User: What surface does this antibody Fv cover on its target, the archaeal tRNA(fMet)-specific endonuclease VapC?

Target: MRFVDSNVFVYHLAADPVYGKTAKSLLEKIERGERSATSTLVVTQVCSYLRWKGRQSVIPLFLSLLKQLTSLDKVETHILDFEEARDIQSELNLSWSMWDDIVIATQMKRLNLREIYSNDNDFDKIPWIKRIF

Starting design: VH: QITLKESGPTLVKPTQTLTLTCTVSGFSLTDYNVHWIRQPPGKALEWLGVISSFNVKLYNAAFMSRLTITKDNSKNQVVLTMNNMDPVDTATYYCARSGPLDGYFDYWGQGTLVTVSS VL: DIQMTQSPSSLSASVGDRVTITCKASQDINRNLAWYQQKPGKAPKLLIYDASKRHTGVPDRFSGSGYGTDFTFTISSLQPEDIATYFCQQFDSLPFTFGQGTKLEIK

The predicted pose of the binder on its target:
């Protein structure tokens, strides 16, 4: 079971010329039944990206895609995730620029997940995470 | 060359179900969204709904109780089904494509006039 | 639903004239507006997206401007082949909605 980072959705939605095909392939595995998870933090990141691009009308389509991906669990973000992220940031001496990645890493730890679909190599700095892309 | 072409009946009786097929060429339905749009005579265009590259469907709330959009990627076909047709549904029906992030339509079919009368 | 009010409904102009068509949205749509050209019996053709960006292959005489609620489409020097109906479309929010159109004729 793998966690899905926001850049997978973003590359697919943008039809990114370099990473779009890879992102689409990962989402197709999930559509065919691969068990996976994402969090409401990732959902907010994607919706904020769409708003930033002036493509807010795509938000309903993205939310419907999430609903259609029935093998993708959509996990709530808890205040304790942020408290744990603060401790992990300090313990591992991670850059504050990684803050969202650190919060995702705490969510993965709480869910007992070790693998993430992501093109963000900052996850390579977190010892319990194997990044796949 | 990118093309879309609508096909189906041009005359439908009230209460009948309309089925229109959009056949596409020059692009993959797994890469683009396809929309259905209609234009009643002398009136503005009306957006009916979309089917995404990932088979996600959204419908205009005004039509969603009567409307189904499906597709077959291997046949390059998108199908509109609209139940319980009424004379007010007389219009030219278009299919059009958009990129996954785009809300505007870079290529349109020629349109097909559907007349609803007894 | 966002209402798009387009003016004028019809327009007659001479070759070489500057032509201006306006489109007003009932609420703020930022720059999420497109302009289309449609000739009788033909498919609509995208001219302008994001209020001001020309679609590939669209001649430089076609331009758009505006932000928020008030938008303008301009043909800088009218050509004989520009006889058509022109319409705007908002894509800020679903459902997507269209202006009624402006029929452009040559004097």
């Amino acid at each position: 079971m793998r966690f899905v980072d926001s850049n997978v959705f973003v590359y697919h939605l943008a039809a990114d010329p370099v990473y779009g095909k890879t992102a689409k392939s990962l989402l197709e595995k999930i559509e065919r039944g691969e068990r996976s998870a994402t969090s409401t933090l990732v959902v907010t990141q994607v919706c904020s990206y769409l708003r930033w691009k002036g493509r807010q009308s795509v938000i309903p389509l993205f939310l419907s895609l999430l609903k259609q991906l029935t093998s993708l669990d959509k996990v709530e973000t808890h205040i304790l995730d942020f408290e744990e992220a603060r401790d992990i940031q300090s313990e591992l001496n991670l850059s504050w620029s990684m803050w969202d990645d650190i919060v995702i890493a705490t969510q993965m730890k709480r869910l007992n997940l070790r693998e993430i679909y992501s093109n963000d190599n900052d996850f390579d700095k977190i010892p319990w995470i194997k990044r796949i892309f | 060359q990118i093309t879309l072409k609508e096909s189906g009946p041009t005359l439908v009786k009230p209460t009948q179900t309309l089925t229109l097929t959009c056949t596409v060429s020059g692009f993959s339905l797994t890469d683009y969204n396809v929309h259905w749009i209609r234009q009643p005579p002398g009136k503005a265009l009306e957006w009916l709904g979309v089917i995404s590259s990932f088979n996600v469907k959204l419908y205009n709330a005004a039509f969603m109780s009567r409307l189904t959009i499906t597709k077959d990627n291997s046949k390059n076909q998108v199908v509109l089904t609209m139940n319980n047709m009424d004379p007010v549904d007389t219009a030219t029906y278009y299919c059009a494509r958009s990129g996954p992030l785009d809300g505007y339509f870079d290529y349109w079919g020629q349109g097909t006039l559907v007349t609803v009368s007894s | 639903d966002i209402q798009m009010t387009q003016s004028p409904s019809s327009l007659s102009a001479s070759v070489g004239d500057r032509v201006t068509i306006t489109c007003k949205a009932s609420q703020d749509i930022n720059r999420n507006l497109a302009w289309y050209q449609q000739k009788p019996g033909k498919a609509p053709k995208l001219l302008i997206y994001d209020a001001s960006k020309r679609h590939t292959g669209v001649p430089d005489r076609f331009s758009g401007s505006g932000y928020g609620t008030d938008f303008t489409f301009t043909i800088s020097s009218l050509q004989p082949e520009d006889i058509a109906t022109y319409f705007c479309q908002q894509f800020d929010s679903l459902p997507f909605t269209f202006g009624q159109g402006t029929k452009l004729e040559i004097k």

Expert: It covers a mostly helical surface, where a hydrophobic patch around target Leu13, Leu61 and Leu65 is bordered by charged residues such as Lys24 and Arg55. All structures and binding outcomes here are computed, with no experimental test. Numbering is sequential along each chain.

User: Are heavy N55W, light D92L and light S93H together beneficial, detrimental or neutral?

Expert: Detrimental, by prediction. Heavy Asn55 only grazes target Gln68, whereas tryptophan lies against Glu31, Gln68 and Leu69. However, heavy Phe54 loses its backbone hydrogen bond to target Gln68, and light Leu92 cannot hydrogen-bond to target Gln56 as aspartate does. Light His93 finds no lasting partner. The lost bonds may outweigh the added packing.

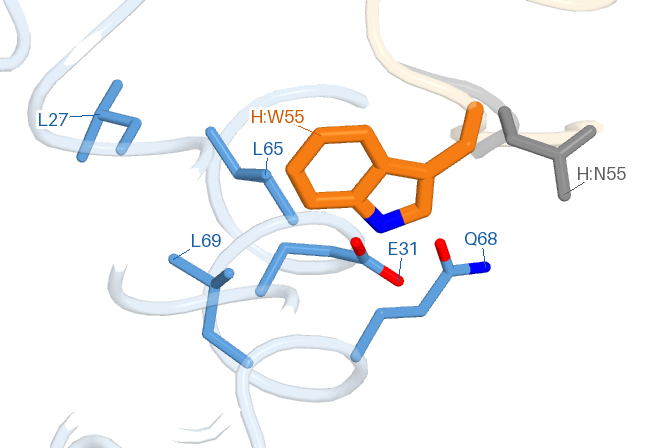
Heavy N55W near target Glu31, Gln68 and Leu69, with the old side chain gray, the new one orange and target residues blue. Throughout, dashed lines are the polar contacts of just the one model drawn; only those that persist from model to model count as bonds in the text.

User: Does light D92N with light L94F outperform the starting design?

Expert: Yes, it is predicted to, and it becomes the working design. Light Asn92 keeps the hydrogen bond to target Gln56. Light Leu94 rests on target Pro60, while the broader phenylalanine also reaches Ser57 and Leu61. That coverage may help, even though heavy Thr30 and Asp31 let go of target Lys24.

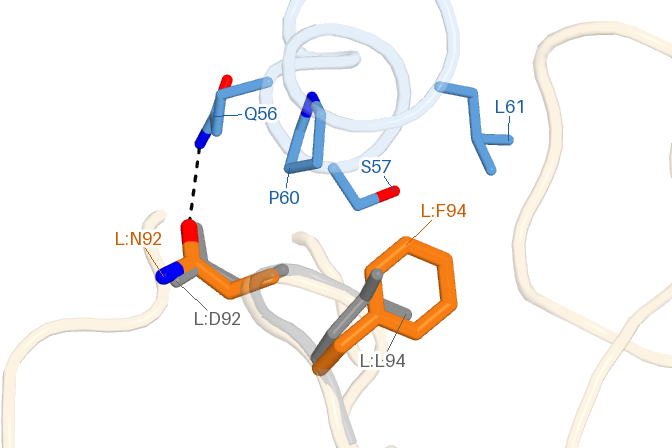
Light L94F and D92N beside target Gln56, Ser57, Pro60 and Leu61.

User: Would heavy F54M, heavy K57Q and light S52D tighten or loosen the grip?

Expert: Loosen it, the models suggest. Heavy Met54 keeps the ring's contacts with target His12 and Leu65 but drops Leu13 and Leu61. Heavy Gln57 merely brushes target Gln68, and light position 52 stays off the interface. Thinner packing could be the cost, despite restored bonds to target Lys24.

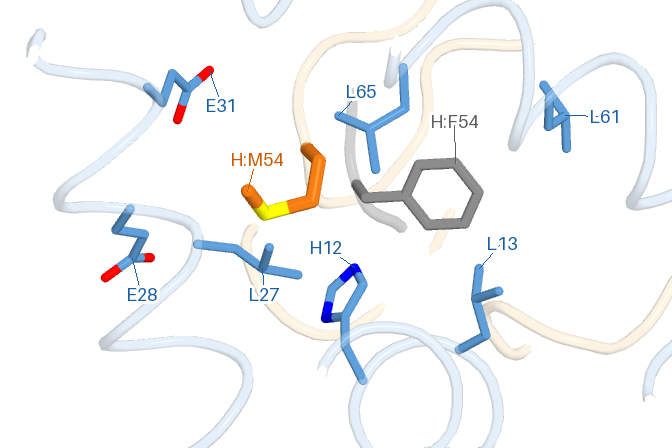
Heavy F54M among target His12, Leu13, Leu61 and Leu65.

User: Which label fits heavy F54M paired with heavy D102N?

Expert: Detrimental, as modelled. Methionine again gives up target Leu13 and Leu61, though it reaches Leu27 and Glu28. At heavy position 102, the salt bridge to target Arg55 becomes a hydrogen bond. Either substitution could be responsible.

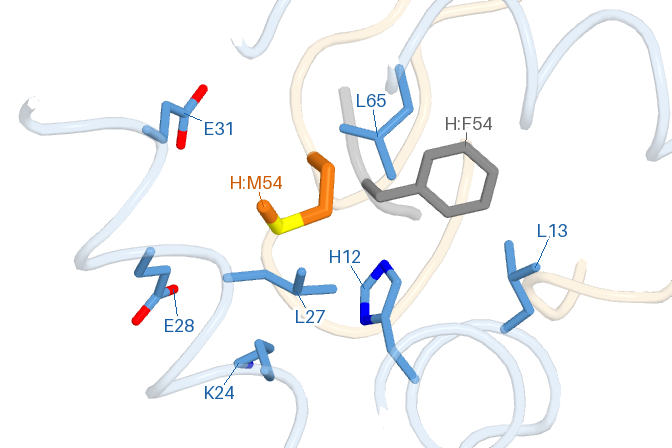
Heavy F54M near target His12, Leu27, Glu28 and Leu65.

User: Do heavy P100L and D102N outperform the working design?

Expert: Yes, in the predictions, and both carry forward. Heavy Pro100 sits against target Ala14 and Ala15, whereas leucine reaches His12 and Leu13 at the hydrophobic patch. Heavy Asn102 again trades the salt bridge for a hydrogen bond, and the bonds to target Lys24 return. Leucine plausibly helps, though this round does not isolate it.

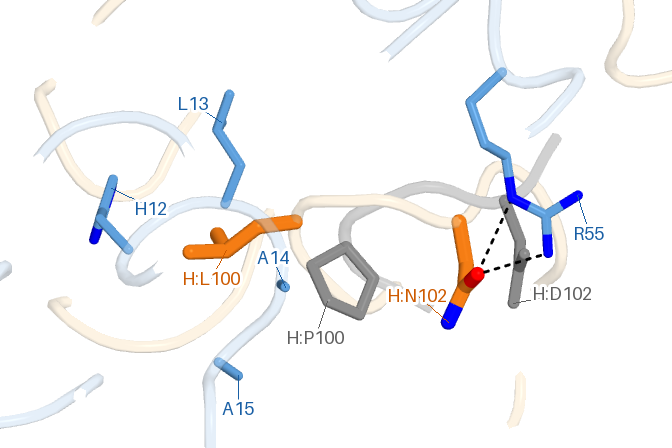
Heavy P100L and D102N with target His12, Leu13, Ala14, Ala15 and Arg55.

User: Would heavy V56T with light F94H tighten or loosen the hold?

Expert: It is expected to loosen it. Heavy Thr56 keeps target Ser64 and Leu65 but exchanges Leu61 for Gln68. Light His94 keeps target Ser57 and also loses Leu61. Both replacements are more polar, which probably suits that leucine poorly.

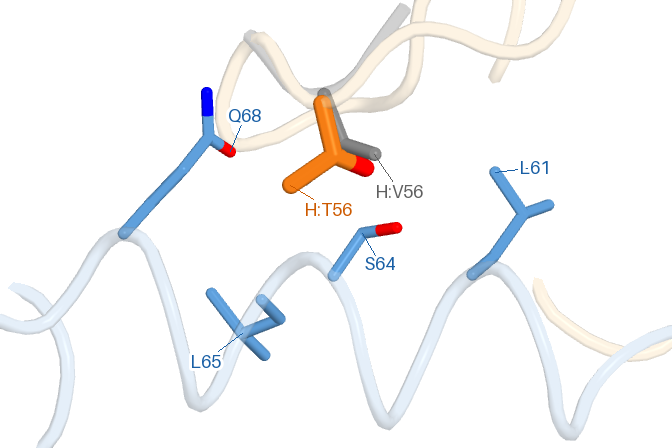
Heavy V56T beside target Leu61, Ser64, Leu65 and Gln68.

User: Are heavy L100K and Y104E beneficial, detrimental or neutral?

Expert: Strongly detrimental, by prediction. Heavy Lys100 retains leucine's contacts with target His12 and Leu13 and adds hydrogen bonds to His12. Heavy Glu104 loses tyrosine's glancing contact with target Arg55. The contacts alone hardly explain so large a drop, but drawing a charge out of water onto a hydrophobic surface may be costly.

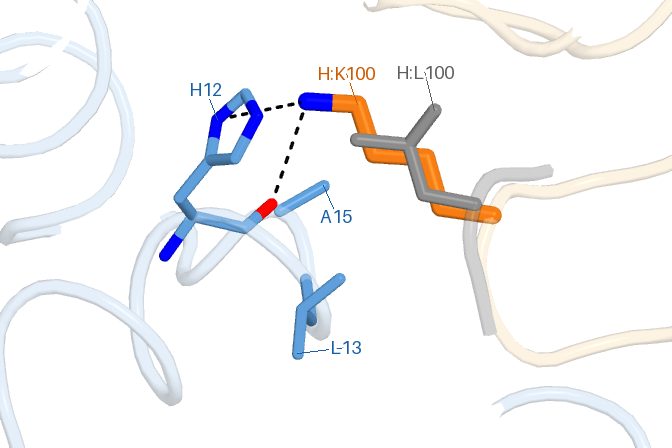
Heavy L100K near target His12, Leu13 and Ala15.

User: Does heavy L101V with light F94T beat the working design?

Expert: No, it is predicted to underperform by a wide margin. Heavy Val101 holds target Leu13 and Arg55 but loses leucine's contact with Ala14. Light Thr94 only skims target Ser57, where phenylalanine covers Ser57 and Leu61. The shorter side chains probably leave the interface underfilled.

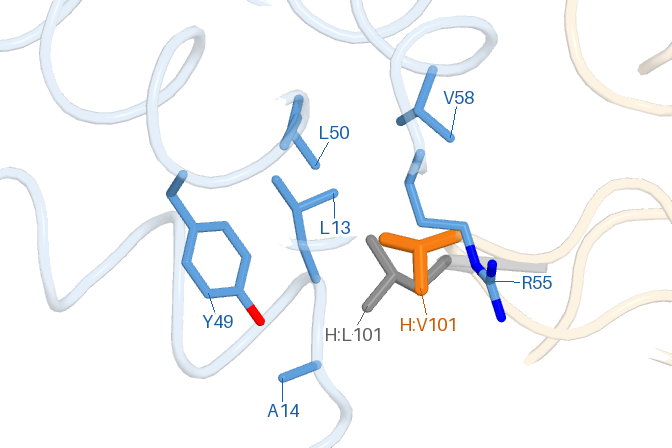
Heavy L101V among target Leu13, Ala14, Arg55 and Val58.

User: What would heavy F54R and light D50E do to the grip?

Expert: Loosen it, according to the models. Heavy Arg54 forms salt bridges with target Glu28 and Glu31 but loses the ring's contact with Leu27. Light Glu50 preserves aspartate's salt bridge to target Arg55. The new ion pairs may not repay placing a charge beside the hydrophobic patch.

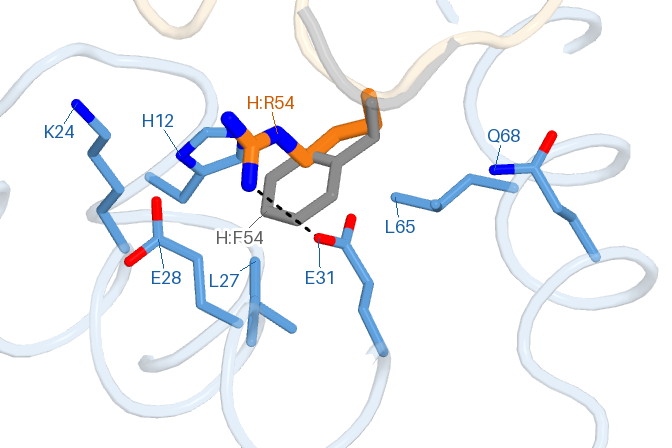
Heavy F54R with target Leu27, Glu28, Glu31 and Leu65.

User: How would you label heavy F54M, heavy N55S and light F94L?

Expert: About neutral in predicted binding, so the working design stays. Heavy Met54 retains most of the ring's contacts, and heavy Ser55 grazes target Gln68 as asparagine does. Light Leu94 touches target Pro60 in place of Ser57 and Leu61, and heavy Leu58 also meets that proline. These hydrophobic exchanges appear tolerable in this combination.

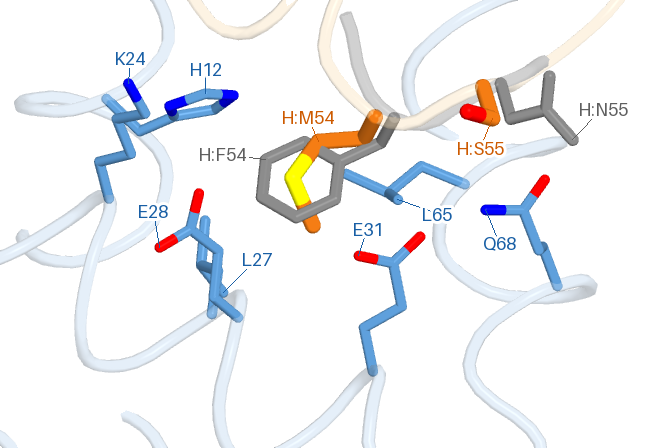
Heavy F54M and N55S near target His12, Leu27, Leu65 and Gln68.

User: Does reverting with heavy L100P and light N92D outperform the working design?

Expert: No, its computed binding is far weaker. Heavy Pro100 keeps target Leu13 but loses His12. Light Asp92 gains a backbone hydrogen bond with target Ser57, which asparagine only brushes here. Lost packing or the restored negative charge could each contribute.

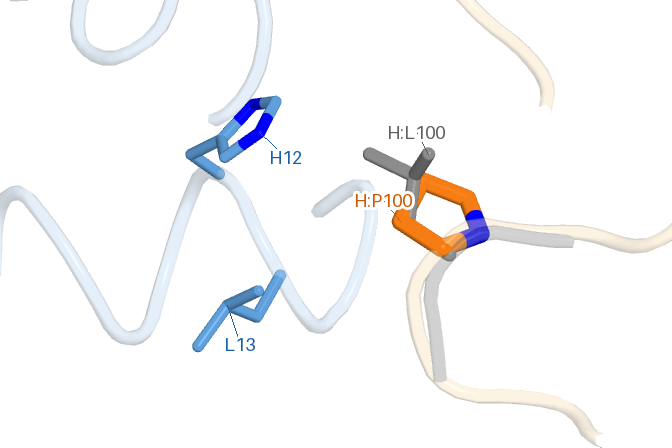
Heavy L100P beside target His12 and Leu13.

User: Would heavy Y32H, heavy G99E and light N30E tighten or loosen the grip?

Expert: Tighten it, by prediction, and all three join the working design. Light Asn30 has no stable partner, but the longer, negative glutamate forms a salt bridge with target Arg51 and a hydrogen bond to Gln56. Neither heavy position steadily touches the target before or after. Light Glu30 is thus the likeliest contributor, though indirect effects of the others remain possible.

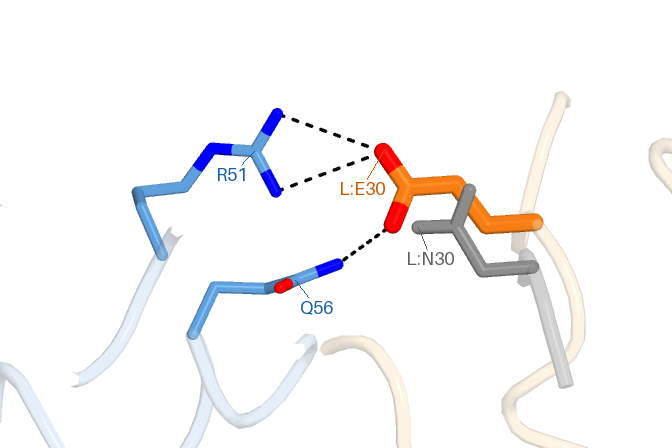
Light N30E with target Arg51 and Gln56.

User: Are heavy D31F, L101K and N102Y beneficial, detrimental or neutral?

Expert: Strongly detrimental in the models. Heavy Phe31 replaces the salt bridge to target Lys24 with packing against Gly20, Lys21 and Lys24. Heavy Lys101 keeps only target Ala14, losing Leu13 and the backbone hydrogen bond to Arg55. Heavy Tyr102 leans on target Arg55 without asparagine's hydrogen bond. Each seems a poorer chemical match for its neighbors.

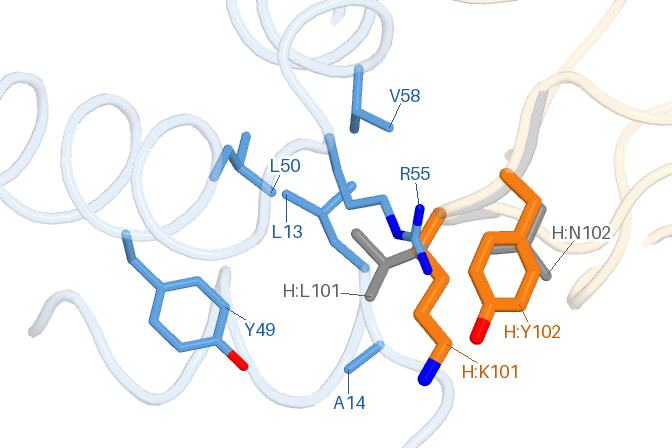
Heavy L101K and N102Y near target Leu13, Ala14 and Arg55.

User: Do heavy D31F, heavy N33D and light N92G outperform the working design?

Expert: No, they are expected to fall far short. Heavy Phe31 again forfeits the salt bridge to target Lys24, and heavy Asp33 loses a faint contact with target Leu61. Light Gly92 gives up the hydrogen bond to target Gln56, while light Phe94 and Phe96 come away from target Ser57, perhaps because glycine makes their loop more flexible.

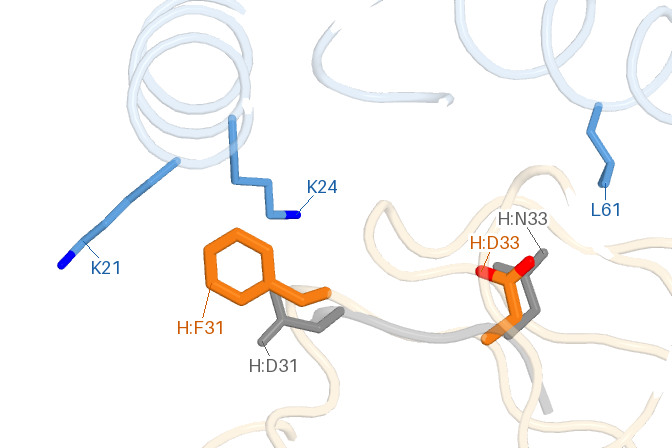
Heavy D31F and N33D with target Lys21, Lys24 and Leu61.

User: Which design is best overall?

Expert: The one carrying heavy Y32H, G99E, P100L and D102N with light N30E, D92N and L94F. Its predicted binding is far better than the starting design's, and its interface is modelled with confidence.

Final design: VH: QITLKESGPTLVKPTQTLTLTCTVSGFSLTDHNVHWIRQPPGKALEWLGVISSFNVKLYNAAFMSRLTITKDNSKNQVVLTMNNMDPVDTATYYCARSELLNGYFDYWGQGTLVTVSS VL: DIQMTQSPSSLSASVGDRVTITCKASQDIERNLAWYQQKPGKAPKLLIYDASKRHTGVPDRFSGSGYGTDFTFTISSLQPEDIATYFCQQFNSFPFTFGQGTKLEIK

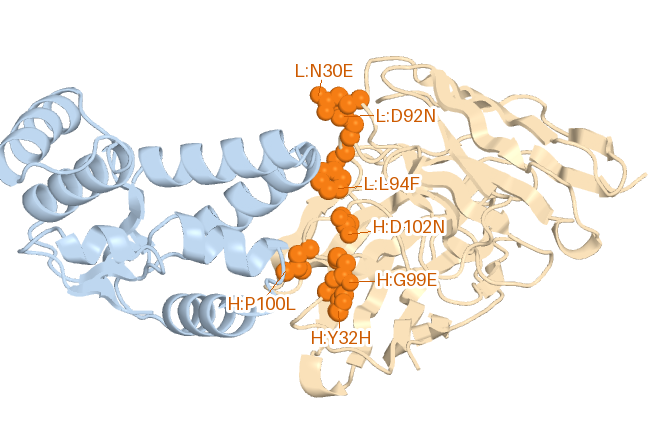
The final complex, with the target pale blue, the binder pale orange and side chains that differ from the start as orange spheres.

User: What does this target want from a binder?

Expert: The predictions favor a hydrophobic center: heavy Phe54 against target His12, Leu27 and Leu65, heavy Val56 alongside, heavy Leu100 and Leu101 over target Leu13, and light Phe94 on target Ser57 and Leu61.

Around it, they favor acidic side chains facing positive charges, pairing heavy Asp31 with target Lys24, light Glu30 with target Arg51, and light Asp50 with target Arg55. Neutral amides serve at heavy Asn102 and light Asn92, which hydrogen-bond to target Arg55 and Gln56 respectively.

Because the substitutions come in groups, individual preferences remain inferences. Still, the predictions argue against charged, polar or shorter side chains in the center, and against trading the rim's salt bridges and hydrogen bonds for bulk.